Nanobody variants against a flavin reductase like domain-containing protein

The starting design is a 119-residue nanobody (VHH) that sits against strands, loops and a short helical stretch of its target, a flavin reductase like domain-containing protein. All structures and outcomes here are computed predictions, untested by experiment.

Target sequence: MTAARMPTGVDAASFRRAVGQFASGVTVVTTRNAAGHPLGMTVSAFCSVSLQPPLVLVCIDHRADTNAGMRARGLFGVSVLRVDQEEISRRFASPGRRKFHALALAEGAHGMPLVPGALAQLECRVRSFHEEGDHTVWVGEVISLAASPGLPLVHHAGAYRRLEPRDAG

Starting nanobody: QVQLQESGGGLVQAGGSLRLSCAASGSLTDDNSMGWYRQAPGKEREFVAAIDDDGDTDYRDSVKGRFTISRDNAKNTVYLQMNSLKPEDTAVYYCAALDWKGRYLDEYWGQGTQVTVSS

The predicted pose of the binder on its target:
């Protein structure tokens, strides 16, 4: 009765394998829910968009509580992780709700939770959002920032990596 | 066009209280939040408190328990009750509103009102 279906798209495993070849930094994206409780998750899908105005984007799985907080508050934090912050990355990549238990986060000027000691800390005001497939693209204007020297935590091919300093002398 | 007008600032001794008001003129959607920021001389503007259209609130840690934000939706007016004031609360206090228009978020600011807390 049913005809066999022809494949028309790329499967998820092949997609992840191919796009994972694009090495990236690692961020923790944070916000607060309507009641003021912190929310956050590890995000590699971060990109600068514009200098004038200063815009970035982050892509958040539509099932994550972080989307509701972004929508409720109109604000989010981005912490660009340092090479020695892999444990923080794994903590915020986990689905559990105890991410924030016994964890000391900084409070930004705009009230967003920020990871202390990160290479960069941004606070962003949402400019717009765009639902695309199973993720929402959040565009934010950077309204506060700090940066520090150091080496980033890197993700490539499904694994955490270390960026090697150049030894050109 | 939304315009925000603050009132209620002034000079008060440490330990005292003030109540700020902010009236919004124009049309906010049913999906908005209003709140307060402050800026001391030479410092970055910082979040103080916010309240959304459903009455949910949030506060900067340093003001929790001392400040209370409230809202009269019929008047499109928010209030900030500031108790147990400290000299470090001295700043210009700005009213702000965030208003969702579909997928875009618009931002509005008042002109600010001075709060000075003397020791």
């Amino acid at each position: 009765m049913t005809a066999a279906r022809m494949p028309t798209g790329v499967d998820a495993a092949s997609f992840r394998r191919a796009v994972g070849q694009f090495a990236s930094g690692v961020t923790v994206v944070t916000t607060r829910n309507a009641a003021g409780h912190p929310l956050g998750m590890t995000v590699s899908a971060f990109c600068s968009v514009s200098l004038q105005p200063p815009l970035v984007l982050v892509c958040i799985d539509h099932r994550a509580d972080t989307n509701a907080g972004m929508r409720a508050r109109g604000l989010f934090g981005v912490s660009v992780l340092r090479v020695d912050q892999e444990e923080i990355s794994r903590r915020f990549a986990s689905p559990g709700r105890r991410k924030f238990h016994a964890l000391a986060l900084a409070e930004g000027a705009h009230g967003m939770p920020l990871v202390p000691g990160a290479l960069a800390q941004l606070e962003c005001r949402v400019r717009s959002f765009h639902e695309e497939g199973d993720h929402t693209v959040w565009v934010g204007e950077v309204i506060s920032l700090a940066a520090s020297p150091g080496l980033p935590l890197v993700h490539h091919a499904g694994a955490y990596r270390r960026l090697e300093p150049r030894d050109a002398g | 066009q939304v315009q925000l007008q603050e009132s209620g600032g002034g000079l008060v001794q440490a330990g005292g209280s003030l109540r700020l008001s902010c009236a919004a003129s124009g049309s906010l959607t049913d999906d908005n939040s209003m709140g307060w920021y402050r800026q001391a001389p030479g410092k970055e503007r910082e979040f103080v408190a916010a309240i959304d259209d459903d009455g949910d609130t949030d506060y900067r840690d340093s003001v929790k328990g001392r400040f209370t934000i409230s809202r009269d939706n019929a008047k499109n007016t928010v209030y900030l009750q500031m108790n147990s004031l400290k000299p470090e609360d001295t700043a210009v206090y700005y009213c702000a509103a965030l208003d969702w228009k579909g997928r875009y978020l618009d931002e509005y600011w008042g002109q600010g009102t001075q709060v000075t807390v003397s020791s």

Numbering runs sequentially along each chain and follows no antibody scheme. In the binder's CDR3, W100 lies against target R71, V126 and F129, while the backbones of R103 and L105 hydrogen-bond to a target strand at F129 and R127. Binder D31, D58 and E107 form salt bridges with target R71, R73 and R125, respectively. The framework also takes part: binder Y37, E44, E46, F47, R60 and D61 meet the stretch from the target's own E107 to G111. This design is the first running best, and each round is built on, and compared with, the running best at that point.

Round 1. D56F+W100Y is predicted to be very harmful. In the running best, D56 in CDR2 rests on target A34, and W100 adds to its packing with a hydrogen bond to the backbone of target R71. The variant has no reliable pose, so its contacts are unknown. Tyrosine may be unable to match the reach and hydrogen-bond geometry of the indole, though D56F could also contribute.

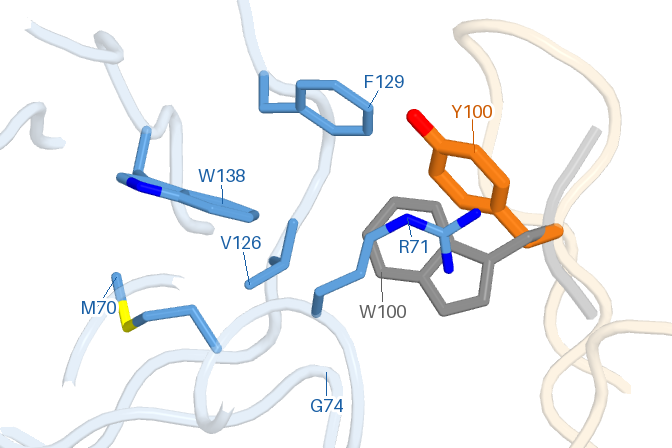
W100Y, laid onto the earlier pose near target R71, V126 and F129, with the old side chain gray, the new one orange and target residues blue. In every panel, a dashed line is a polar contact in that particular model; the description keeps to bonds found in a majority of the models.

Round 2. S33L+D52N comes out ahead in the prediction. S33 in CDR1 has no consistent contact with the target, whereas leucine lies against target R73, plausibly using the hydrocarbon part of that side chain. Position 52 in CDR2 only grazes target A34 before and after, and binder Y37 loses its hydrogen bond to target H110. The new packing is the likelier source of the gain, but the substitutions are not tested separately. Both are carried into the new running best.

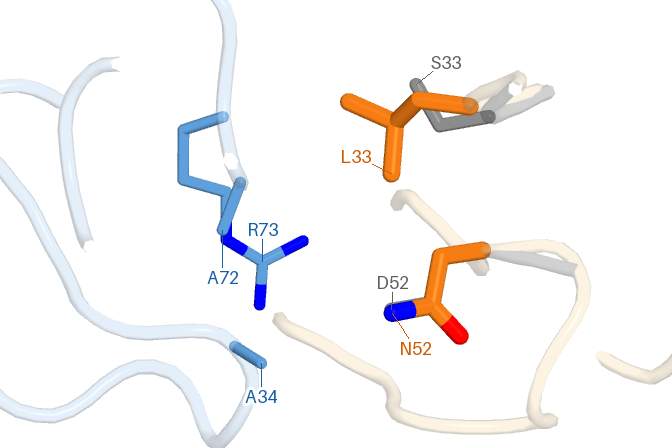
S33L+D52N with target A34, A72 and R73.

Round 3. Y104Q+L105Y is a far poorer predicted binder. In CDR3, Y104 normally rests on target S128, and L105 fits against target G74 and V126 while pairing its backbone with R127. The variant cannot be placed with confidence. A bulkier residue at 105 may disturb the backbone pairing, and glutamine at 104 gives up a flat ring.

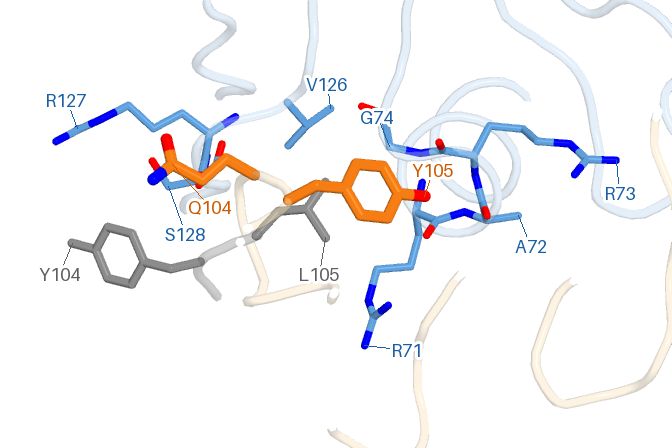
Y104Q+L105Y, overlaid on the earlier pose beside target G74, V126, R127 and S128.

Round 4. The predicted effect of L33D+T57L is strongly negative. L33 had supplied packing against target R73, while T57 in CDR2 only skims target A34 to G36 and R73. No dependable pose emerges. Aspartate might seem a natural partner for arginine, but it removes nonpolar surface and adds charge to an already acidic binder face, which may explain part of the loss.

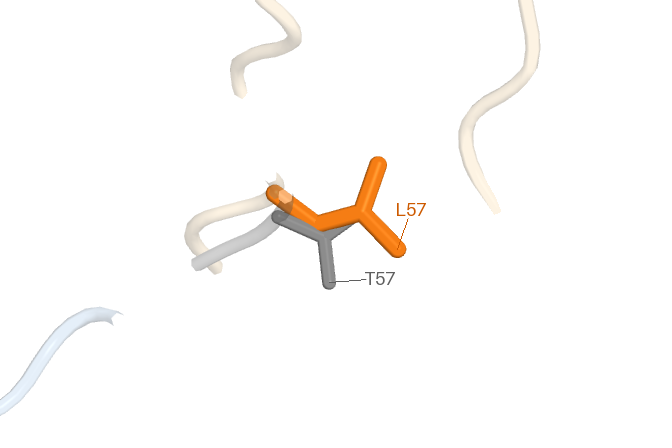
T57L, with no target residue close enough to be drawn.

Round 5. D58S+Y104F is predicted to diminish binding. D58 in CDR2 lies against target G36 and R73 and forms a salt bridge with the arginine; serine offers only a hydrogen bond to R73. F104 rests on target S128 just as tyrosine does. The lost charge pairing and packing at 58 are therefore the more probable cause.

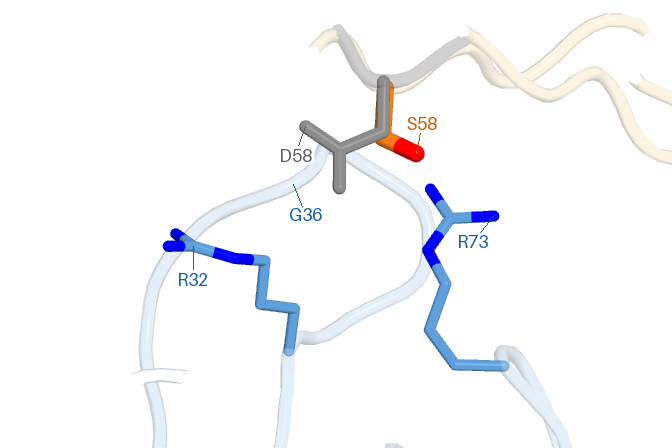
D58S with target R32, G36 and R73.

Round 6. R103I+Y104A comes out far behind in the prediction. Binder R103 normally lies along target F129 and pairs with its backbone, next to the contact between binder Y104 and target S128. The variant's placement is uncertain. Isoleucine and alanine can both make backbone hydrogen bonds, so the longer original side chains may be what holds this part of CDR3 against the strand.

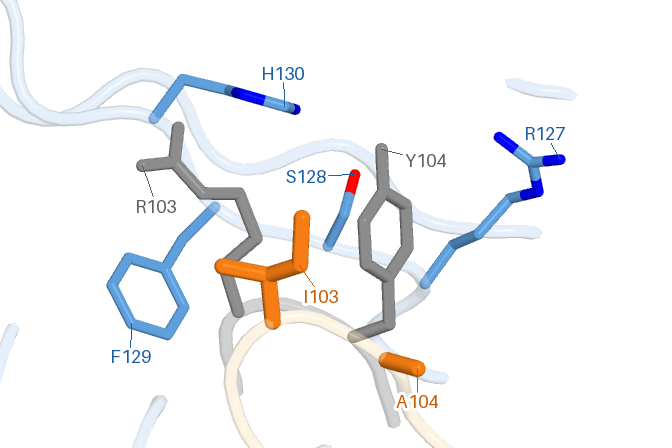
R103I+Y104A, set on the earlier pose alongside target R127 to H130.

Round 7. L98I+W100L is predicted to diminish binding sharply. L98 in CDR3 makes only glancing contact with target R73, G74 and R125, whereas W100 is closely engaged. There is no trustworthy pose to inspect. Leucine at 100 is smaller and has no side-chain donor for the backbone of target R71, a plausible cause, although isoleucine at 98 could also alter the loop's shape.

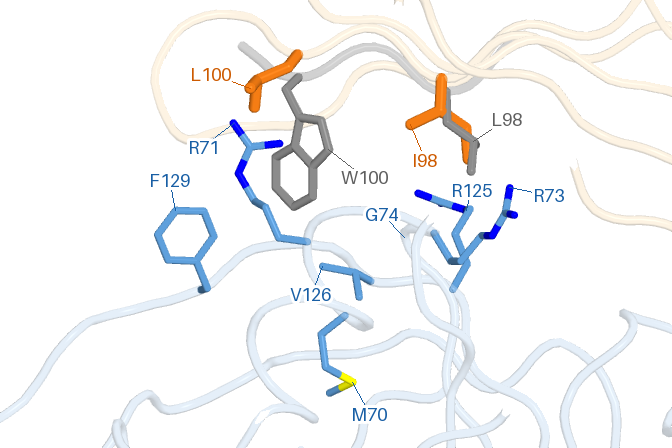
L98I+W100L, laid onto the earlier pose among target R71, R73, R125, V126 and F129.

Round 8. For G102D+R103G, the predicted effect is large and negative. In the running best, G102 just brushes target F129, the residue that binder R103 engages through both packing and backbone pairing. The variant yields no reliable arrangement. Removing the side chain at 103 while adding one at 102 may cost packing and change the turn that CDR3 prefers.

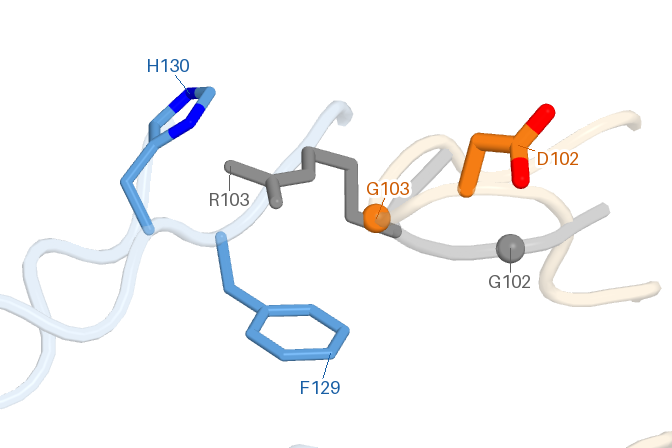
G102D+R103G with target F129 and H130.

Round 9. L33Y+T57E is a poorer predicted binder. Y33 keeps leucine's contact with target R73 and extends to A72. E57 stays marginal, near target A34 and A35, without threonine's faint contact with G36 and R73. These contacts do not clearly explain the decline.

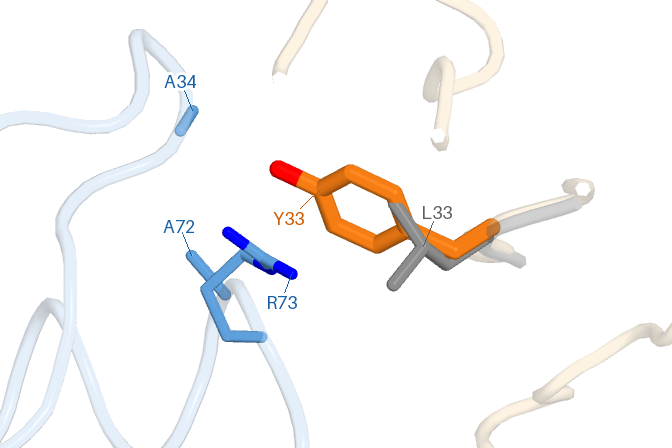
L33Y with target A34, A72 and R73.

Round 10. D31W+D58H comes out behind in the prediction. W31 in CDR1 leans on target R71 in place of the salt bridge. H58 likewise gives up the salt bridge to target R73, although it touches R32, G36 and R73 and hydrogen-bonds to R32. Elsewhere, binder R60 gains a salt bridge with target E107, and binder W100 reaches target W138. The added contacts apparently do not make up for losing the acidic partners of target R71 and R73.

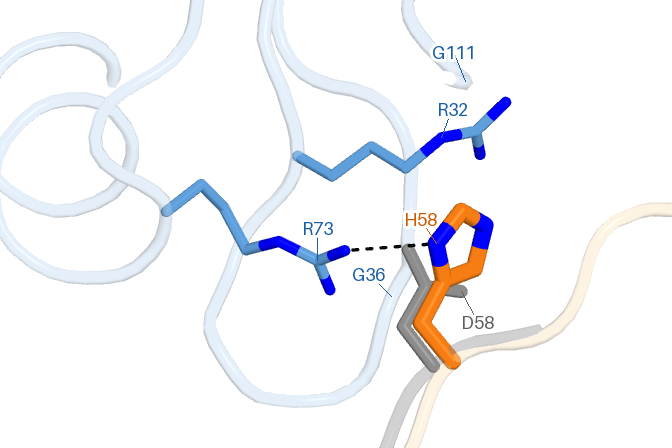
D58H with target R32, G36, R73 and G111.

Round 11. D56H+Y104I is predicted to be very harmful. H56 stays against target A34, as aspartate does, but I104 only grazes target R127 and S128, where tyrosine rests on S128. This points tentatively to position 104: a shorter, branched side chain seems to cover the strand less well than an aromatic ring.

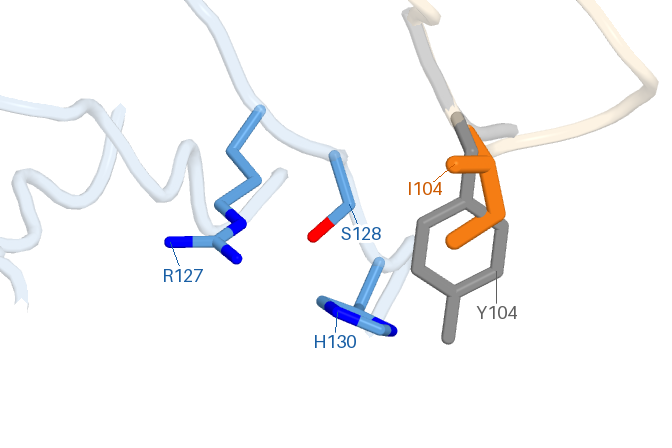
Y104I with target R127, S128 and H130.

Round 12. L98E+W100V comes out a long way behind in the prediction. No confident placement is available, so the explanation rests on the old contacts. Valine is probably too small to span target R71, V126 and F129 as tryptophan does, and its side chain cannot hydrogen-bond. Glutamate also brings a charge to the previously nonpolar position 98, which may add to the cost.

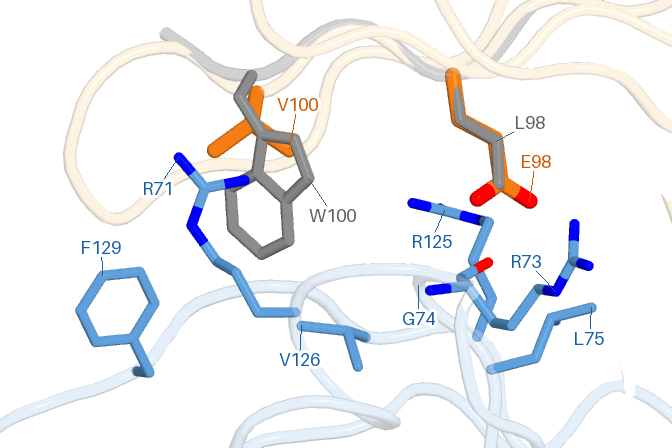
L98E+W100V, overlaid on the earlier pose near target R71, G74, R125, V126 and F129.

Round 13. W100Y+E107L is a much poorer predicted binder. Binder E107 in CDR3 normally lies against target R125 and forms a salt bridge that leucine cannot make. The new contacts cannot be read because the pose is unreliable. W100Y is shared with round 1, which casts suspicion on it without showing what E107L does alone.

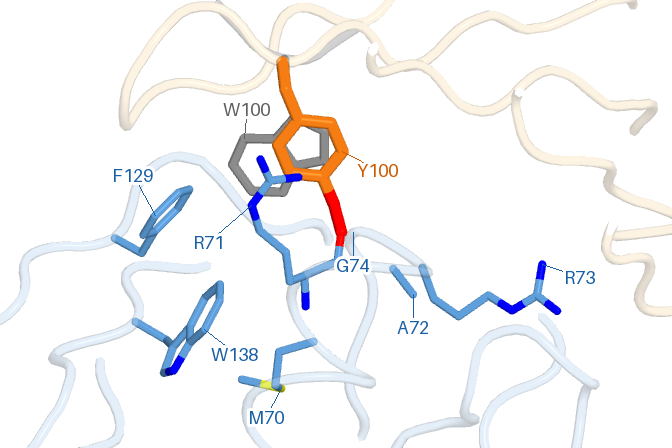
W100Y with target M70 to G74, F129 and W138.

Round 14. D56Y+R103W is predicted to diminish binding greatly. The original residues contact target A34 and F129, respectively, and the variant has no well-defined pose. Tryptophan could in principle stack on a phenylalanine, but its rigid ring may fit less readily than a flexible arginine. The extra bulk at 56 is another possible cause.

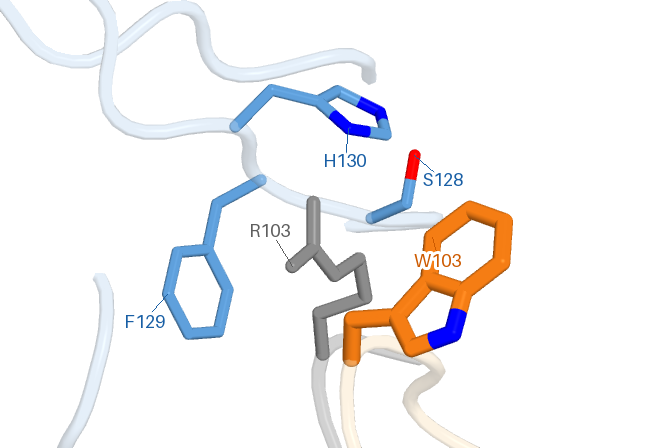
R103W with target S128, F129 and H130.

Round 15. The predicted effect of D58Q+R103L is strongly negative. Glutamine removes the charge that pairs with target R73, and leucine shortens and neutralizes the side chain lying on target F129. The complex is too uncertain to yield contacts, but CDR2 and CDR3 may both be losing their hold.

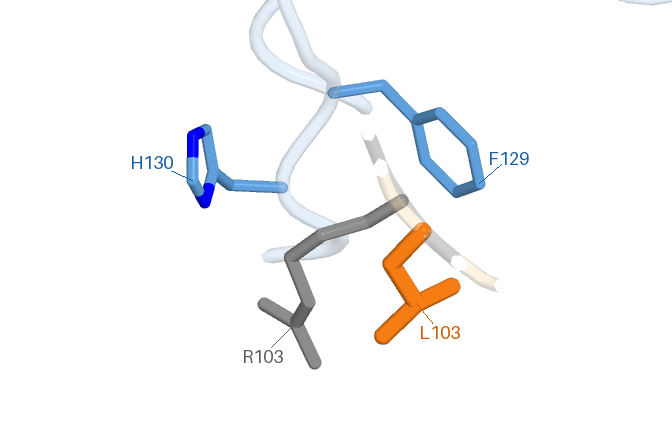
R103L, set on the earlier pose next to target F129 and H130.

Round 16. D58Y+W100L is predicted to be highly harmful. It removes both the acid facing target R73 and the indole that hydrogen-bonds to target R71, and no credible pose results. Either loss could matter, in line with the earlier rounds at these positions. The running best is still the design from round 2.

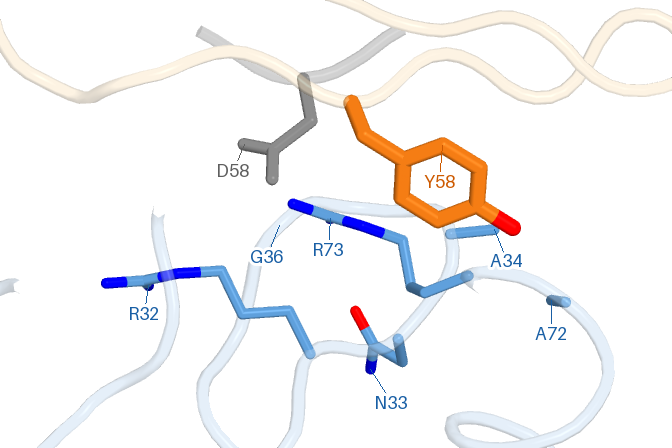
D58Y with target R32, A34, G36 and R73.

Round 17. D53R+E107W is predicted to boost binding. Position 53 in CDR2 has no consistent target contact with either residue. W107 gives up the salt bridge to target R125 but still lies against that arginine and now reaches target L75, while binder R103 gains contact with target H130. A broad ring covering leucine and arginine plausibly outweighs the lost charge pair, although an indirect effect of the charge reversal at 53 cannot be excluded. Both substitutions are kept.

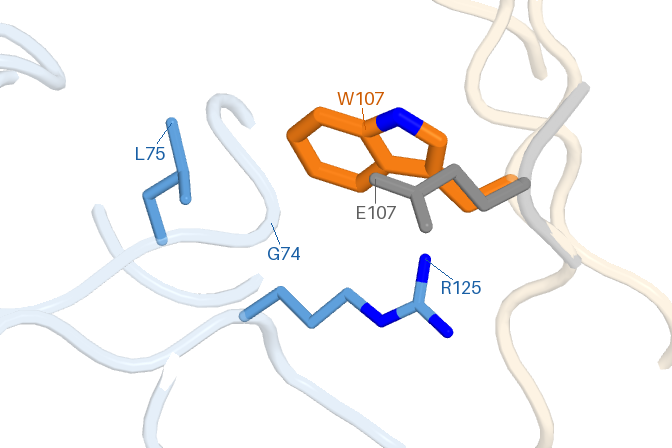
E107W with target G74, L75 and R125.

The best design overall is that of round 17, which carries S33L+D52N+D53R+E107W. It is a far better predicted binder than the starting design, and its interface is modelled with confidence.

Final nanobody: QVQLQESGGGLVQAGGSLRLSCAASGSLTDDNLMGWYRQAPGKEREFVAAINRDGDTDYRDSVKGRFTISRDNAKNTVYLQMNSLKPEDTAVYYCAALDWKGRYLDWYWGQGTQVTVSS

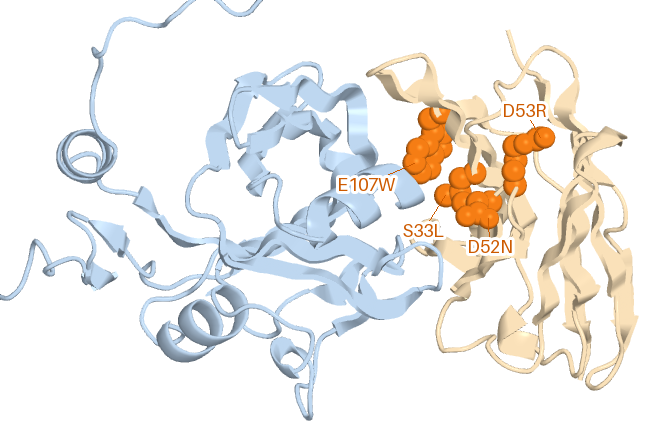
The whole final complex, with the target pale blue, the binder pale orange and the side chains that differ from the start as orange spheres.

Since every round changes a pair of residues, the preferences at single positions are inferences. The predictions favor a CDR3 that pairs its backbone with target R127 and F129 and covers the surrounding surface with large side chains. That means tryptophan at 100, arginine at 103, an aromatic ring at 104 (tyrosine in the best design) and, on thinner evidence, leucine at 105. The framework contacts around target A109 and H110 are present in both the starting and final designs, but those binder positions are never varied.

The target's arginines appear to want different partners. The predictions favor aspartates at binder 31 and 58 for salt bridges with target R71 and R73, leucine at binder 33 for packing against R73, and tryptophan over glutamate at binder 107, where target L75 offers nonpolar surface beside R125. Binder N52 and R53 accompany the gains with little or no direct contact. The predictions weigh against shrinking binder W100, replacing R103, removing the ring at 104, putting a ring in place of D56, or exchanging the acids at 31 and 58 for neutral residues, even ones that touch more of the target.